Q: A tryptophan sits in a loop of the target, the S1 motif domain of translation initiation factor 2 subunit alpha from Methanocaldococcus jannaschii. How should I read designs against this site?

The target is: GDIVIGTVKDVKPYGAFVELLEYPGKEGMIHISEVTSGWVKNIRDHVKVGQRVVAKVLRVDERKGHIDLSLK

The starting 76-residue minibinder is: SKKEKKEIVERAEKESRKFIEKALKILENALKVSENDEDPRWSPSRKKALISQLKLFIAVAKIIIKQKKAEELLNQ

Folding the sequences together gives this model.
Amino acid sequence: GDIVIGTVKDVKPYGAFVELLEYPGKEGMIHISEVTSGWVKNIRDHVKVGQRVVAKVLRVDERKGHIDLSLK
Amino acid sequence: SKKEKKEIVERAEKESRKFIEKALKILENALKVSENDEDPRWSPSRKKALISQLKLFIAVAKIIIKQKKAEELLNQ
């Protein structure tokens, strides 16, 4: 996957929603398992609302407009 | 997928039992929240996929914890 830049818009226990800078109106999600290279950690310790992130695109569902992201 | 499951197991085997137990609590909370989440940003299919992944991580964590406890007993 490609590398994209985004801003964290919401943080949930299961993942973080990210608005993509390069694709306005498109939103990605970082699954909790994709936040660090190690095993699962508390997502709120690693991402905050408003934070600029650089993420790898894992999967794009063009029909529904969903983008799966990774910080690893 | 088969590749995904193998990678999850390999990552968990590298961690200490104490760390995996902490991660299990985090995963169980994430699953609980996911199952009750009505956020409109989710499609039903994406939510289902997320829940399946969380359940896989939880299952692997439980197995690895049991394995590590057994190893500790044998090393007494």

A: Structures and binding effects alike are computed estimates, untested by experiment. Replaced residues belong to the binder, and the residues they touch to the target. Each design builds on the current lead, initially the starting sequence.

Q: Ala30 rests against target Pro13 and Tyr14, while Asp39 pairs with Lys12 near Asp10. Does Ala30 to Phe with Asp39 to Asn gain or lose affinity?

A: It loses much predicted affinity, with no reliable bound arrangement. Crowding by phenylalanine or loss of the salt bridge could be responsible.

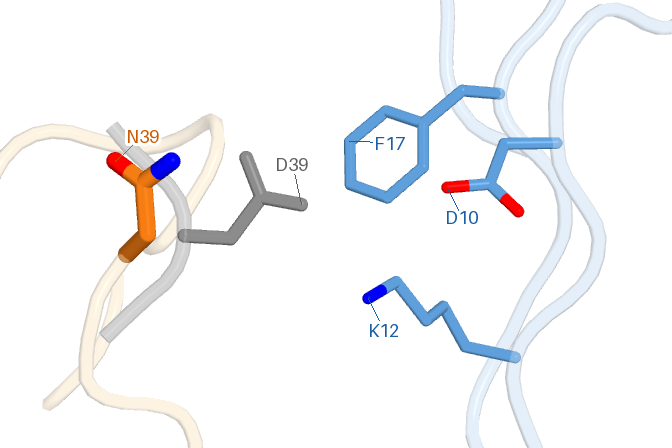
Asp39 to Asn, overlaid on the earlier pose, with the old side chain gray, the new orange, and target Asp10, Lys12 and Phe17 blue. Dashes in these pictures mark polar contacts in a single prediction; the text goes by what most predictions agree on, which may be fewer bonds.

Q: Phe57, in helix 3, contacts target Ser33, Trp39 and Val40. Does Phe57 to Val outperform the current lead?

A: No, it is predicted to underperform, and its placement is uncertain. Valine is probably too short to cover this patch.

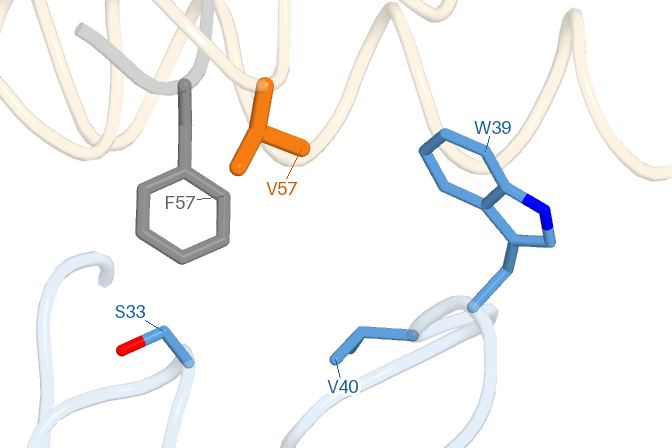
Phe57 to Val beside target Ser33, Trp39 and Val40.

Q: Loop residue Trp42 hydrogen-bonds to target Tyr14 and touches Phe17 and Met29; Gln53 grazes His31. Weaker or stronger with Trp42 to Leu and Gln53 to Lys?

A: Much stronger in the prediction, making this the current lead. Leu42 touches only Tyr14, while Lys53 lies against His31 and forms a salt bridge with Glu34, despite nearby target Arg59. That charge pair may help, but neither replacement is tested alone.

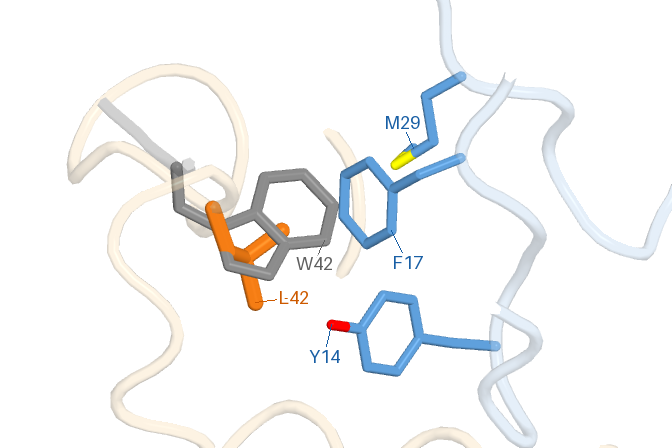
Trp42 to Leu beside target Tyr14, Phe17 and Met29.

Q: Asp37 pairs with target Lys12 and hydrogen-bonds to Tyr14; Phe57 covers Ser33 and Trp39. Does Asp37 to Trp with Phe57 to Asp leave binding intact?

A: No, modelled binding is badly impaired, with no convincing fit. Losing polar bonds and putting a charge against the target's tryptophan could both be costly.

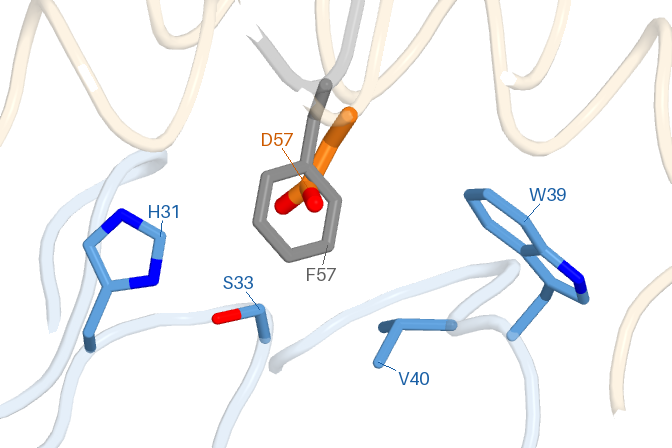
Phe57 to Asp beside target His31, Ser33, Trp39 and Val40.

Q: Take Asp37 to Arg alone, at that same loop contact with Lys12 and Tyr14. How does it rank against the current lead?

A: The lead is predicted to bind far more strongly. The variant finds no dependable position, plausibly because arginine repels the lysine that aspartate attracts.

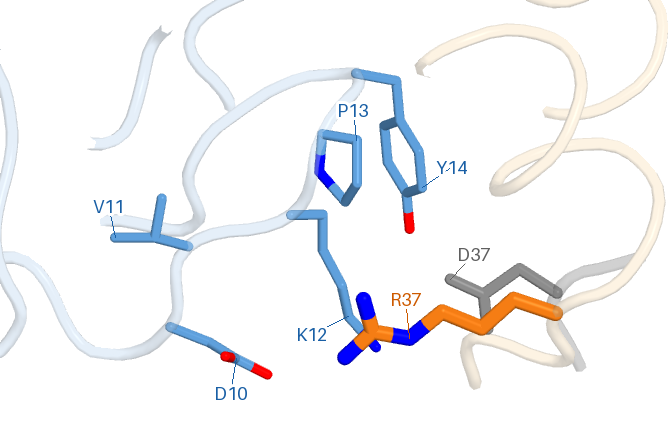
Asp37 to Arg, overlaid on the earlier pose, near target Lys12 and Tyr14.

Q: Arg41 pairs with target Asp10 and lies on Phe17; Lys53 pairs with Glu34. Does Arg41 to Tyr with Lys53 to Ser improve binding?

A: No, computed binding declines sharply, leaving the pose unresolved. Removing two salt bridges is a likely cause.

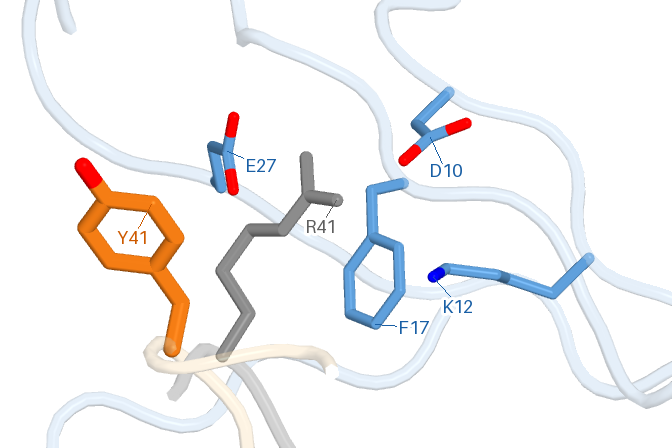
Arg41 to Tyr, overlaid on the earlier pose, near target Asp10 and Phe17.

Q: Ala12 and Glu15 both touch target Trp39, and Glu15 hydrogen-bonds to its backbone. Does affinity rise or fall with Ala12 to Val and Glu15 to Arg?

A: Predicted affinity falls steeply. Arg15 touches Trp39 without the hydrogen bond, Val12 makes no lasting contact, and binder Ile8 and Ala61 lose Trp39. Larger side chains may disturb the fit around that ring.

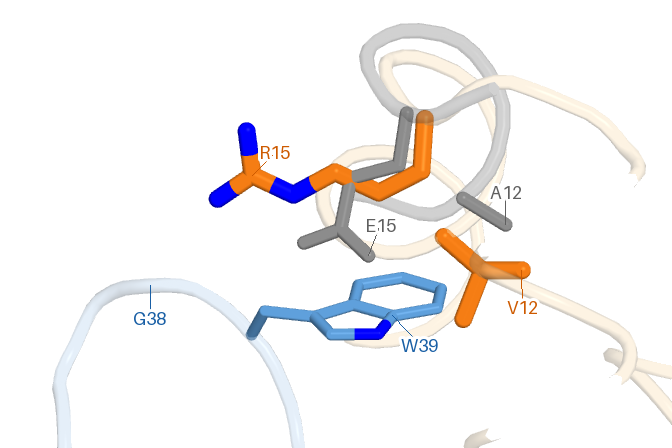
Ala12 to Val and Glu15 to Arg beside target Gly38 and Trp39.

Q: Leu27 meets target Trp39 and Val40, while Arg41 holds Asp10 and Phe17. Does Leu27 to Ile with Arg41 to Ala beat the current lead?

A: No, it is predicted to do far worse, without a credible docking. The missing salt bridge or isoleucine's branching near the helix backbone could explain it.

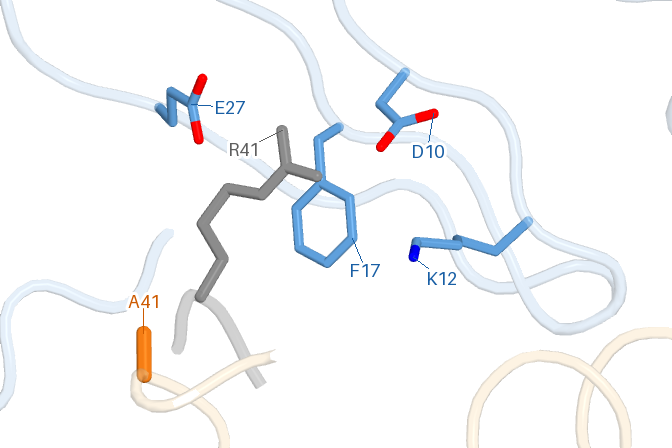
Arg41 to Ala, overlaid on the earlier pose, near target Asp10 and Phe17.

Q: Lys53 engages target His31 and Glu34, and Ala61 touches Trp39. Weaker or stronger with Lys53 to His and Ala61 to Ile?

A: Weaker, as modelled. His53 only brushes His31 and Ser33, without the salt bridge. Ile61 keeps Trp39, but binder Ile8 and Ala12 lose it, so either replacement may contribute.

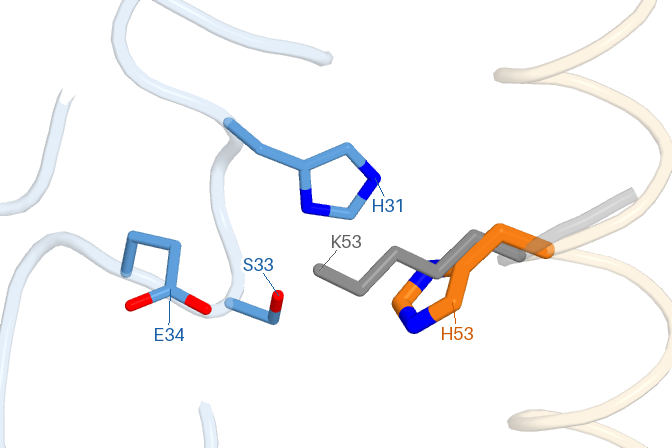
Lys53 to His beside target His31, Ser33 and Glu34.

Q: Leu50, in helix 3, sits against target Tyr14 and His31. Does Leu50 to Val preserve binding?

A: No, it impairs predicted binding. Valine keeps both partners, adding Met29 and a backbone hydrogen bond to His31, while binder Arg46 loses its bond to the backbone of target Ile67. These contacts do not clearly explain the decline.

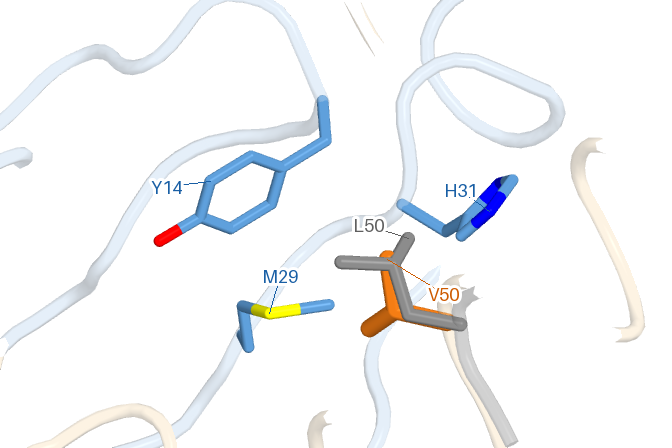
Leu50 to Val beside target Tyr14, Met29 and His31.

Q: Arg11 touches target Gly38, Arg41 holds Asp10 and Phe17, and Leu54 skims Tyr14, His31 and Ile32. Which binds more strongly, the current lead or Arg11 to Tyr, Arg41 to Lys and Leu54 to Phe together?

A: The lead, by a wide predicted margin. The variant cannot be placed reliably. Lysine keeps the charge but lacks arginine's flat head, and either new ring might crowd the interface.

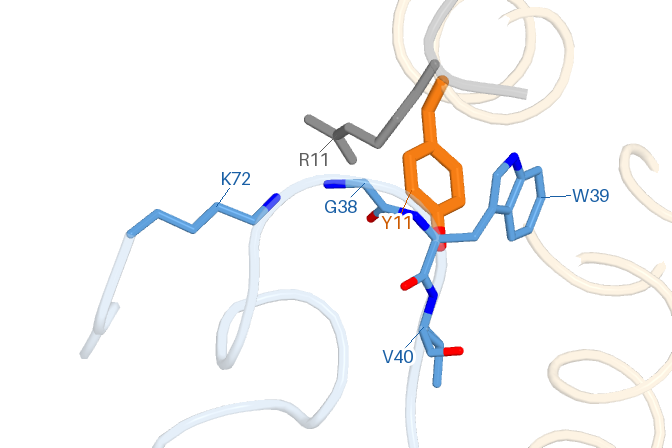
Arg11 to Tyr, overlaid on the earlier pose, near target Gly38, Trp39 and Lys72.

Q: Leu42 leans on target Tyr14. Does Leu42 to Ile improve binding?

A: No, expected binding drops greatly. Ile42 keeps Tyr14 and adds Phe17, so the contacts offer no explanation. Its different branching might strain the binder's loop.

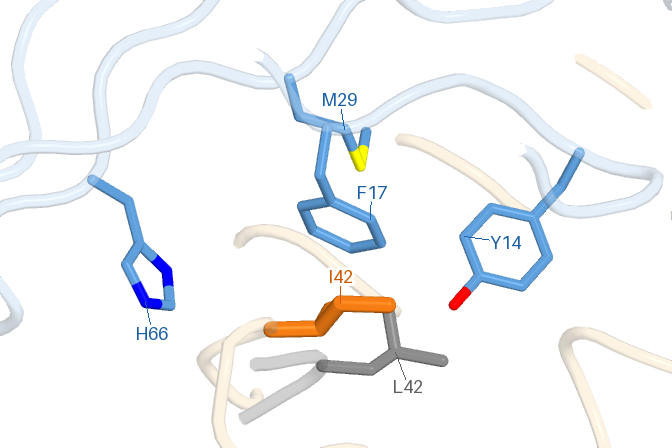
Leu42 to Ile beside target Tyr14 and Phe17.

Q: Ala61, in helix 3, touches target Trp39. Does Ala61 to Met gain or lose affinity?

A: It loses heavily in the prediction, with no trustworthy pose. There may be little room here, consistent with the weaker design containing Ile61.

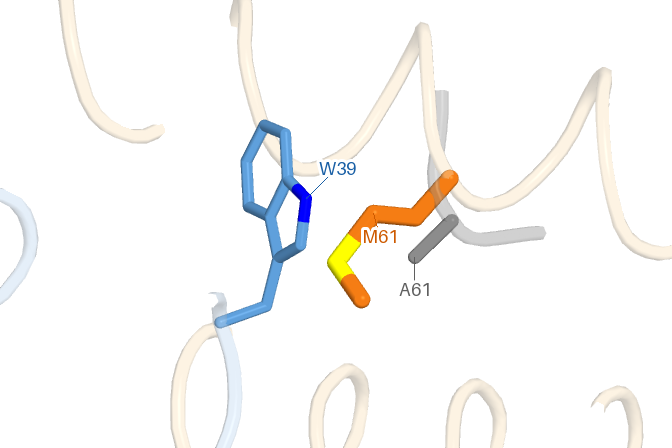
Ala61 to Met beside target Trp39.

Q: Phe19 has no persistent contact, Ile20 meets target Trp39, and Leu50 meets Tyr14 and His31. Does combining Phe19 to Glu, Ile20 to Val and Leu50 to Val outperform the current lead?

A: Yes, it is predicted to, and it becomes the lead. Glu19 grazes Trp39 and Lys41, Val20 keeps Trp39, and Val50 adds Met29. Binder Arg11 gains hydrogen bonds to the backbone of target Ser33 and Gly38. Since Val50 alone is unfavorable, the benefit probably involves the helix 2 replacements, perhaps through an easier fit around Trp39.

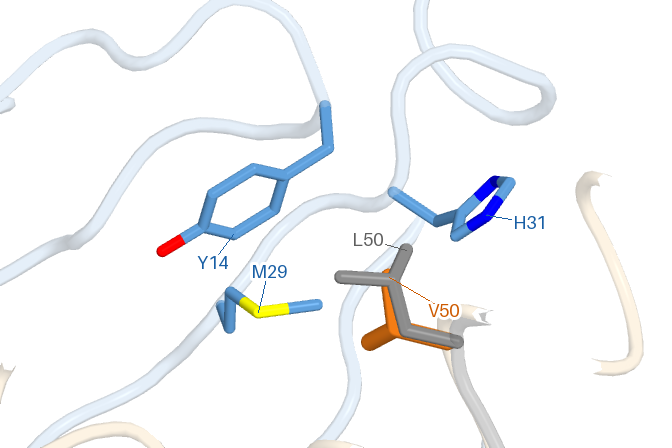
Leu50 to Val beside target Tyr14, Met29 and His31.

Q: Ala23, in helix 2, presses on target Trp39 and Val40. Weaker or stronger with Ala23 to Gly?

A: Stronger, as computed, and it is carried forward. Glycine hardly touches either residue, but binder Glu19 gains a backbone hydrogen bond to Trp39, and Arg11 bonds to the backbone of target Thr36 and Ser37. Removing the methyl group may let the target's loop settle closer.

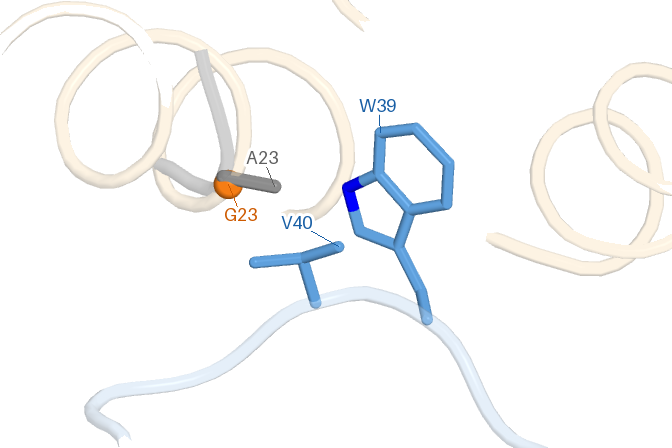
Ala23 to Gly beside target Trp39 and Val40.

Q: Glu7, in helix 1, forms a salt bridge with target Lys72. Does Glu7 to Gln leave binding intact?

A: Yes, predicted binding is essentially unchanged, and the current lead keeps Glu7. Glutamine has no stable partner, suggesting that this bridge contributes little.

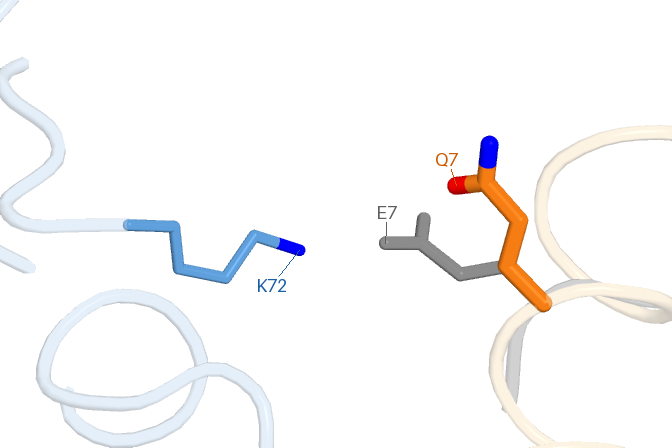
Glu7 to Gln beside target Lys72.

Q: Ile8 brushes target Trp39, Leu27 contacts Trp39 and Val40, and Leu54 rests on His31. How does Ile8 to Leu with Leu27 to Ile and Leu54 to Asp rank?

A: The current lead is predicted to bind far more strongly, and the variant has no well-defined placement. Burying aspartate could be costly, though Ile27 also appears in another much weaker design.

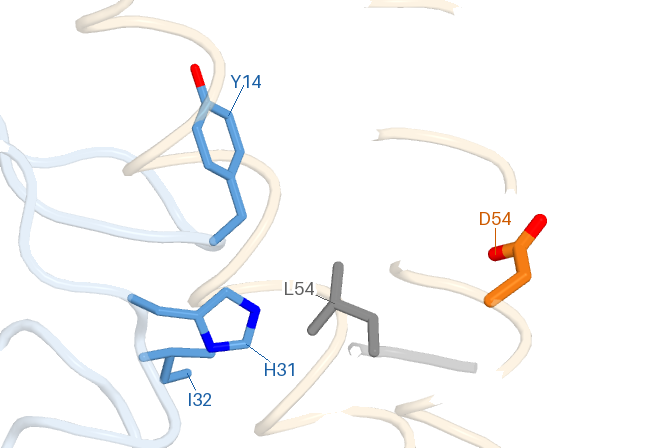
Leu54 to Asp, overlaid on the earlier pose, near target Tyr14, His31 and Ile32.

Q: Which design ranks best overall?

A: The one carrying Phe19 to Glu, Ile20 to Val, Ala23 to Gly, Trp42 to Leu, Leu50 to Val and Gln53 to Lys, predicted to bind far better than the start.

Its sequence is: SKKEKKEIVERAEKESRKEVEKGLKILENALKVSENDEDPRLSPSRKKAVISKLKLFIAVAKIIIKQKKAEELLNQ

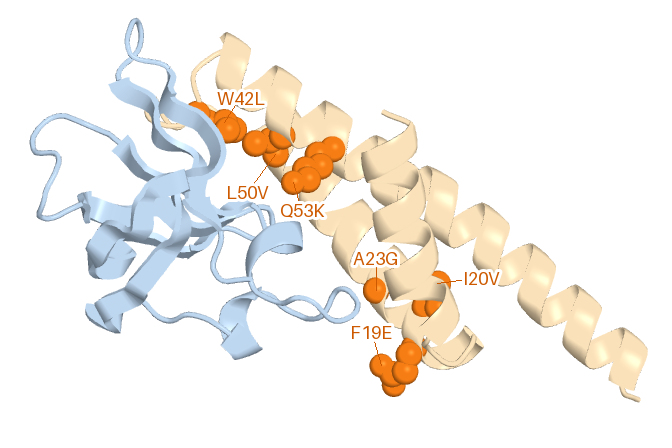
The final complex, target pale blue and binder pale orange, with side chains that differ from the start as orange spheres.

Q: What does this target want from a binder?

A: The predictions favor a close fit around target Trp39: small binder residues at 12, 23 and 61, hydrophobic Val20 and Leu27, aromatic Phe57, and Arg11 bonding to the neighboring backbone. Around target Tyr14, they favor binder Ala30 and Leu42, with Val50 acceptable alongside the helix 2 replacements.

They also favor matched charges: binder Asp37 with target Lys12, Arg41 with Asp10, and Lys53 with Glu34. Many of these preferences rest on combined replacements. The clearest things to avoid, each tested alone, are a positive charge at binder position 37, isoleucine at 42, a small side chain at 57 and a long one at 61.